Designing a minibinder against a Mesorhizobium phosphoribosyltransferase

The target was a phosphoribosyltransferase from Mesorhizobium, possibly a single domain of it. Its site combined a strand near the C-terminus, neighbouring hydrophobic side chains and one face of the N-terminal helix.

Target sequence: MGATTSSEVAERYAKRLVTFWREKLNNDAELKNFEFSFIVAPKSGSPFIAYEMSKILNLPLVVHNSKPKFEIDPAMFSSYFDALAQPPKNSVGLIVDDSTTGGAKAMKLIDDLKKFELKATEFLVVFEPEIKDPRLVLANKGVTLHSLVKFRATGKIEK

Starting binder, 63 residues: SEEEEKKLRKIKERLSKFLFKLYKFVKDKEEYEIAVKILREAVKRTEKENKVSIDVEIEFNDQ

The predicted pose of the binder on its target:
């Protein structure tokens, strides 16, 4: 999907996502005790929504670099993430993006988090286009996808 | 066939992006219904122009 670059649109979506997420935490028994201490977003997506959410929730923002410009040391957090500080070990993040087609960005982000003993099991998006079945792919990796809008299209060629 | 699946996938991706663009400006329930109506008109045009049959489902979870 296209990146969200307008600060006004990003703020609107962030507010909708926060409202949606708070309602899920209050109403979903499986999430009742879920806690998280940072927002994490892929840099290659649209981190502006995640940035706005981090302000609303007053939580640190961690941005994932799936292809860093220079590989210095694969043991360093800064090789994979841009953040003011590395979250403490065993911290739990909430993954945020504007959309996800196949889940590949999120899966690489989660693998990189694990390298630093960080966890993320919940992925919040504005738009879920069910083209490559991202929900199933993410679920197989232990990640639950939550979306404001879900779109499914099925089709066939007419003869 | 792989060519037919590729064609359908591209059509689905274009329609998906179109809906996302429409959704950016949706402020209330009434505008959700307008966006769905506009998308369904685009689906009908796409079906006719490409000789395909397309069924779309849209779920809004922030209502």
């Amino acid at each position: 999907m296209g990146a969200t670059t307008s600060s006004e649109v990003a703020e609107r979506y962030a507010k909708r996502l926060v409202t949606f997420w708070r309602e899920k935490l209050n109403n979903d028994a499986e999430l009742k005790n879920f806690e998280f201490s940072f927002i994490v977003a892929p840099k290659s997506g649209s981190p502006f929504i995640a940035y706005e959410m981090s302000k609303i929730l007053n939580l640190p923002l961690v941005v994932h670099n799936s292809k860093p410009k220079f590989e210095i040391d694969p043991a360093m957090f800064s090789s994979y993430f841009d953040a003011l500080a590395q979250p403490p070990k065993n911290s739990v993040g909430l993954i945020v993006d504007d959309s996800t087609t196949g889940g590949a960005k999120a899966m690489k982000l989660i693998d990189d988090l694990k390298k630093f003993e960080l966890k993320a099991t919940e992925f919040l998006v504005v738009f879920e286009p069910e083209i490559k079945d991202p929900r199933l792919v993410l679920a197989n990796k232990g990640v639950t996808l939550h979306s404001l809008v879900k779109f499914r299209a099925t089709g066939k060629i007419e003869k | 066939s792989e060519e037919e699946e590729k064609k359908l996938r591209k059509i689905k991706e274009r329609l998906s992006k179109f809906l996302f663009k429409l959704y950016k400006f949706v402020k209330d329930k009434e505008e959700y219904e307008i966006a769905v109506k506009i998308l369904r008109e685009a689906v009908k045009r796409t079906e006719k122009e490409n000789k395909v049959s397309i069924d779309v489902e849209i779920e809004f979870n922030d209502q």

The binder's strand paired with the target's backbone from L148 to E158, while its first helix lay across target I157, F151, F127 and Y13. All structures and binding effects here were computed, not measured. Each round mutated the parent sequence, the best design up to that point, and was compared with it.

Round one, K7R+L8Q, was predicted to be strongly deleterious and was dropped. In the binder's first helix, K7 had touched target I157, and L8 had rested on G155, K156 and I157. Afterwards the model could not place the binder reliably. Losing a hydrophobic leucine was a plausible cause, though neither mutation was tested alone.

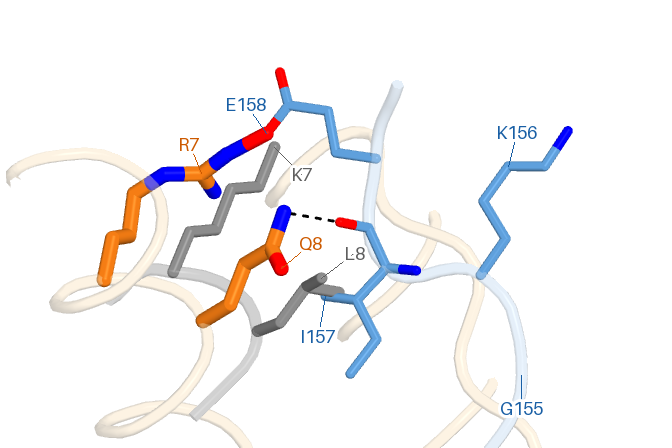
K7R+L8Q beside target G155 to E158, with old side chains gray, new ones orange and target residues blue. Throughout, dashed lines are the polar contacts of just the one model drawn; the text goes by what most predictions agree on, which may be fewer bonds.

With K17R+F20Y, the modelled interaction hardly changed, and the parent sequence stayed. Binder F20, in the same helix, had lain against target D98, V126 and F127. Tyrosine exchanged V126 for M1, which the previously idle position 17 also reached.

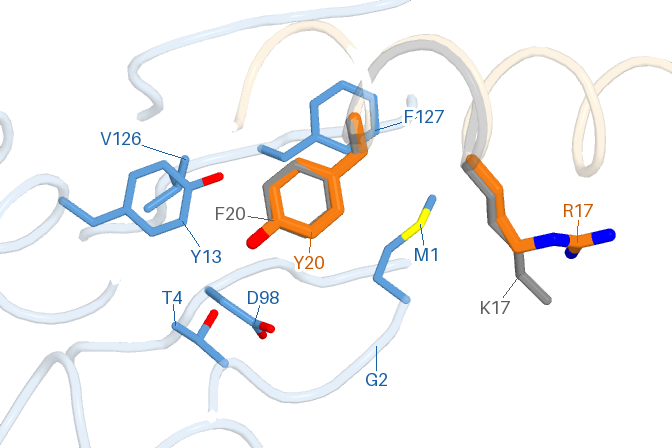
K17R+F20Y with target M1, D98, V126 and F127.

K24L+V26S, where that helix ended, was expected to enhance affinity and became the parent sequence. Leucine kept the lysine's backbone hydrogen bonds to target R12 and Y13 and added packing on A3 and T4. Serine lost the valine's backbone bond to target R16, while binder Y32 gained a hydrogen bond to that arginine. The wider packing may have helped, but the pair shared the credit.

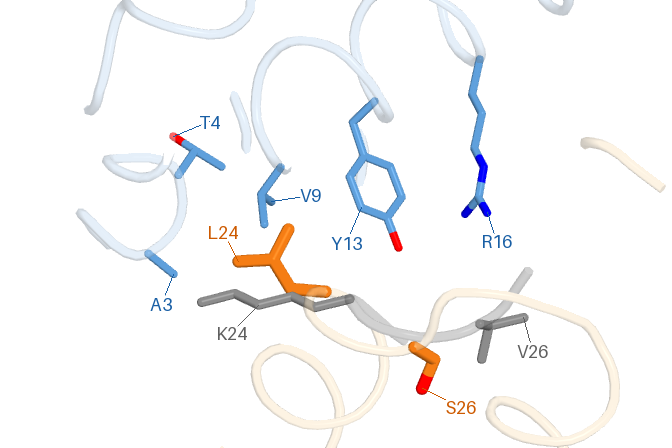
K24L+V26S with target A3, T4, Y13 and R16.

L19D+D62S made the design far less likely to bind, by the model, and was discarded. Binder L19 had sat against target F127 and F151, and D62, in the tail, against L148. No dependable binding arrangement remained. Burying a carboxylate against aromatic rings is costly, making L19D the likelier culprit.

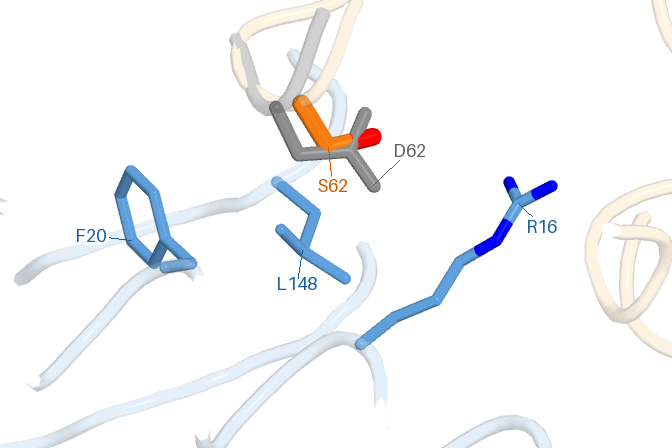
D62S with target R16, F20 and L148.

The modelled interaction got weaker with V56L+N61M, which was set aside. In the binder's strand, leucine added target A153 to the valine's contact with F151. Just past the strand, methionine kept the backbone pairing with target L148 but lost the asparagine's hydrogen bond to the S147 backbone. Extra bulk may have been a poor trade for that bond.

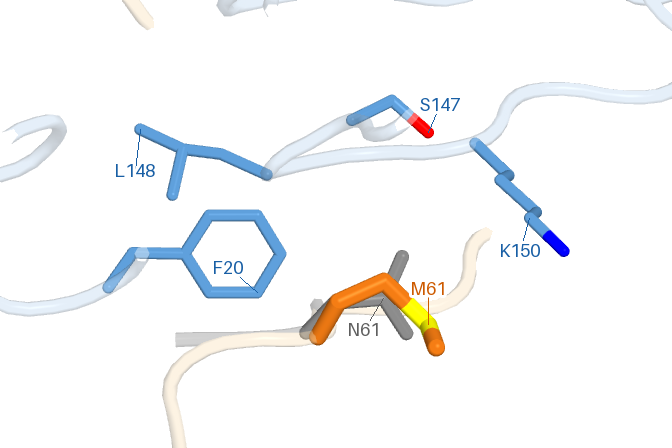
N61M with target F20, S147 and L148.

K12L, in the first helix, was predicted to be neutral and was not kept. Leucine still packed on target A153 and T154 but lost the lysine's hydrogen bond to the A153 backbone, suggesting that this bond was dispensable.

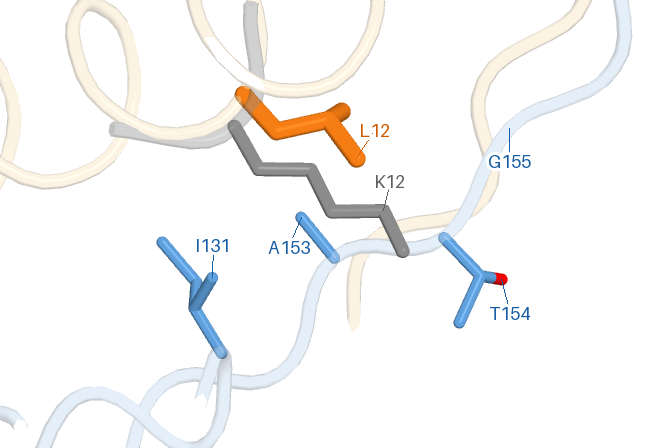
K12L with target I131, A153 and T154.

Y32D+E57D was predicted to be beneficial and was carried forward. In the binder's second helix, aspartate replaced the tyrosine's hydrogen bond and packing on target R16 with a salt bridge. In the strand, D57 retained the glutamate's backbone pairing and salt bridge with target R152. The new charge pair offered a reasonable explanation, although it was not isolated.

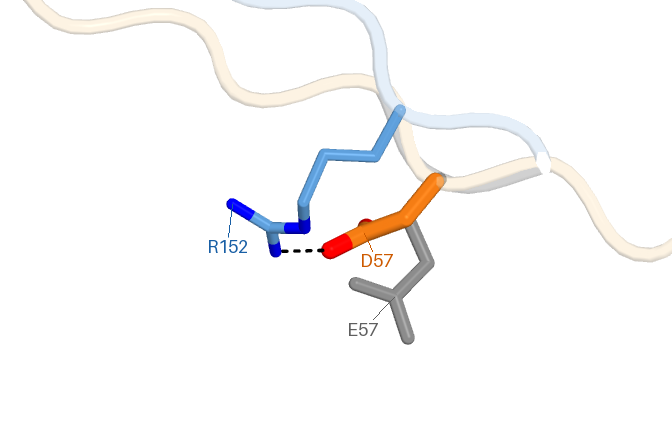
E57D with target R152.

L39R was expected to reduce affinity sharply, so the parent sequence stood. The leucine had reached from the second helix to target F151. Arginine made no lasting target contact, and binder L19 lost its hold on F127. A long, charged side chain probably disturbed this hydrophobic cluster.

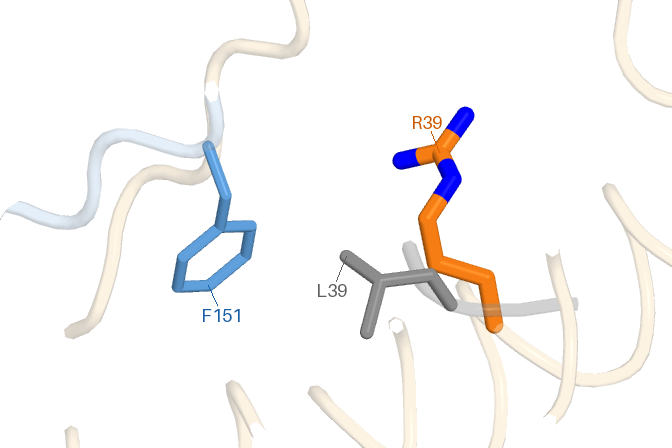
L39R with target F151.

S16A+F25Q made the design more likely to bind, by the model, and both first-helix mutations were adopted. Serine had touched target F151, whereas alanine reached F127 too. Position 25 only grazed target R12 before and after. Alanine suits helices and nonpolar surroundings, which may explain the gain, though glutamine could have contributed.

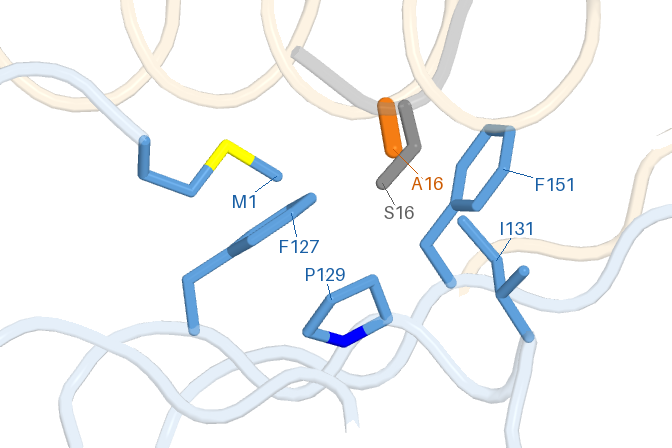
S16A with target F127, P129 and F151.

N61M+D62F left predicted affinity about level and was not retained. Methionine again lost the hydrogen bond to target S147. Phenylalanine spread over target T19, F20, E23 and L148, but the salt bridges from binder D62 and D32 to target R16 disappeared. New packing perhaps offset the lost polar contacts.

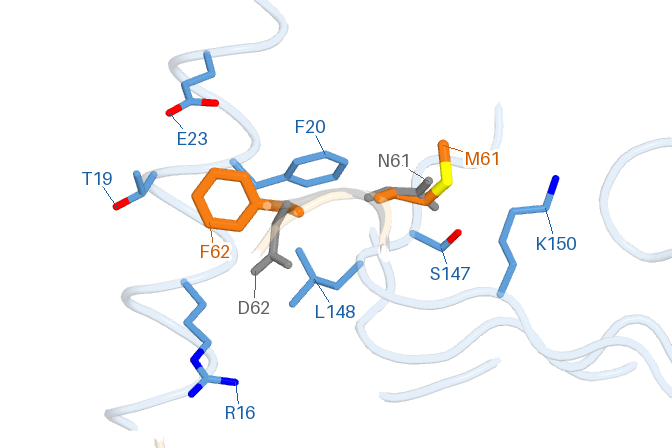
N61M+D62F with target R16, F20, S147 and L148.

The modelled interaction weakened with L24H, and leucine stayed. Histidine preserved packing on target V9 and Y13 and even touched T4, while binder S26 lost a backbone hydrogen bond to Y13. These contacts did not clearly account for the decline.

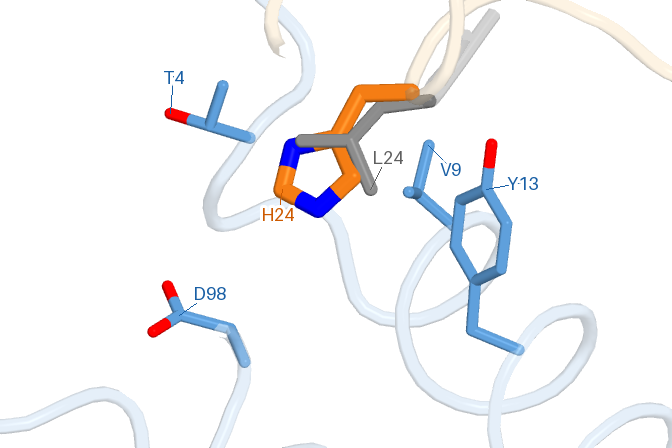
L24H with target T4, V9 and Y13.

Y23L+L24E was predicted to be neutral, leaving the parent sequence in place. At the first helix's end, Y23 had packed on target Y13, R16, V126 and V149 and hydrogen-bonded to R16. Leucine packed on F127 and V149 instead. Glutamate kept only the backbone bond to target R12, and binder S26 again lost its bond to Y13. Neither that bond nor leucine's packing at 24 therefore seemed indispensable.

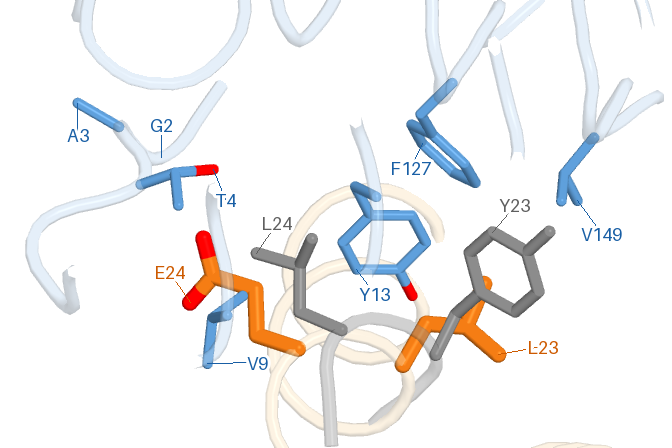
Y23L+L24E with target V9, Y13, F127 and V149.

L19F was expected to enhance affinity and joined the parent sequence. Phenylalanine met the same target F127 and F151 as leucine had, while binder I58 gained contact with F151 and N61 gained a hydrogen bond to S147. This mutation stood alone, and the larger ring probably filled the aromatic patch better.

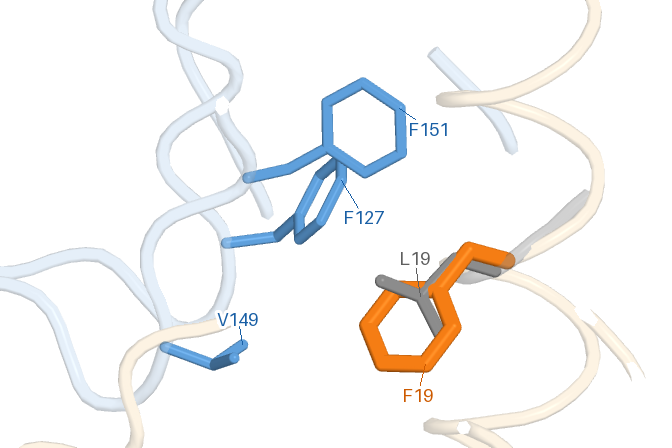
L19F with target F127, V149 and F151.

K51P, in the loop before the binder's strand, made no real difference to predicted binding and was left out. Proline preserved the backbone hydrogen bond with target E158, although binder K7 and V52 lost contact with I157.

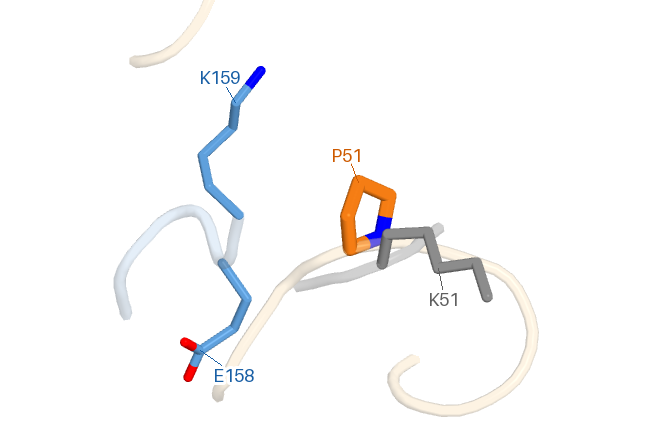
K51P with target E158 and K159.

With S53E, the modelled interaction held steady, and serine remained. Glutamate kept the strand's backbone bond to target K156 and added a salt bridge to it, but also approached target E158. Attraction and repulsion may have cancelled.

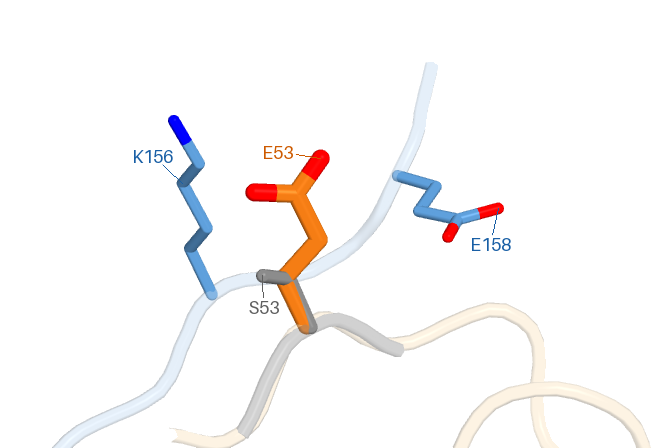
S53E with target K156 and E158.

Y23T+N61L was predicted to be deleterious and was rejected. Threonine retained contact with target Y13 but lost R16, V126 and V149. Leucine kept the backbone pairing with target L148 but could not make the asparagine's hydrogen bonds to S147. Either loss could have mattered.

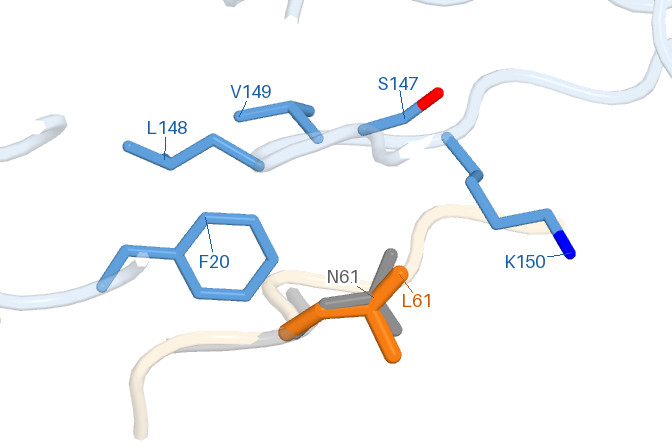
N61L with target F20, S147, L148 and K150.

K17R+K27I was expected to leave affinity essentially unchanged and was not taken up. Neither lysine nor arginine at 17 engaged the target consistently, and isoleucine, in the loop after the first helix, touched target R12 as lysine had.

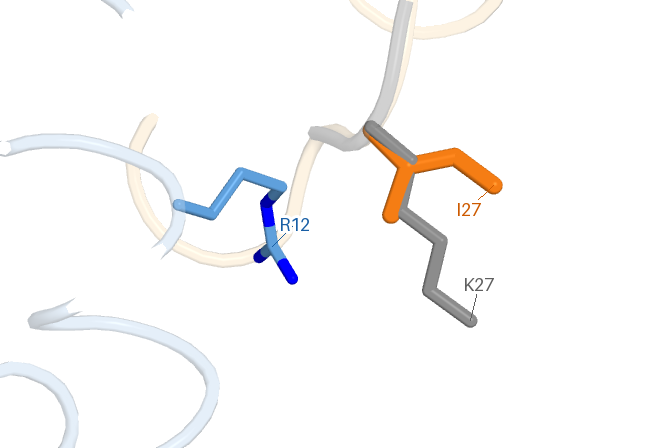
K27I with target R12.

The best design overall came from round thirteen and carried S16A+L19F+K24L+F25Q+V26S+Y32D+E57D. It had a confidently modelled interface and was far more likely to bind than the starting design, by the model.

Final binder: SEEEEKKLRKIKERLAKFFFKLYLQSKDKEEDEIAVKILREAVKRTEKENKVSIDVDIEFNDQ

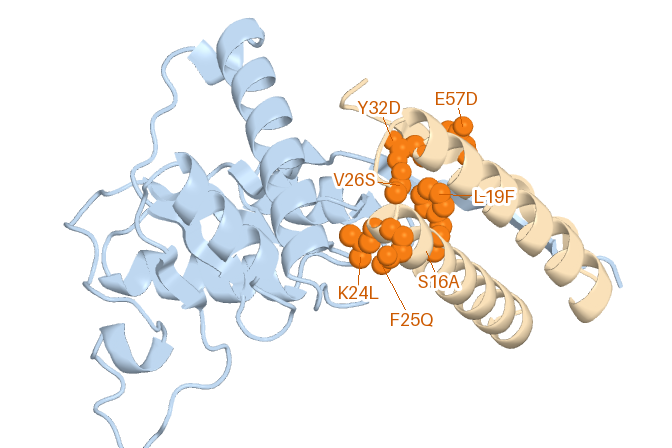
The final complex, with the target pale blue, the binder pale orange and side chains differing from the start as orange spheres.

For this target, the predictions favored a paired strand backed by hydrophobic packing. Binder positions 51, 53, 55, 57, 59 and 61 supplied the backbone hydrogen bonds. Around target F127 and F151, the preferred binder residues were a small A16, an aromatic F19 and a nonpolar L39, with a ring at 20 alongside and L8 over target I157. Acidic side chains at binder 32, 57, 59 and 62 complemented target R16 and R152. Leucine at binder 24 suited the region around target V9 and Y13, and asparagine at 61 served target S147, since no design replacing it improved.

The predictions argued most strongly against charge in the aromatic cluster, as with arginine at binder 39 and probably aspartate at 19, and against K7R+L8Q. They also disfavored histidine at 24 and the pairs V56L+N61M and Y23T+N61L. Binder positions 12, 17, 27, 51 and 53 tolerated the substitutions tried, with no predicted gain.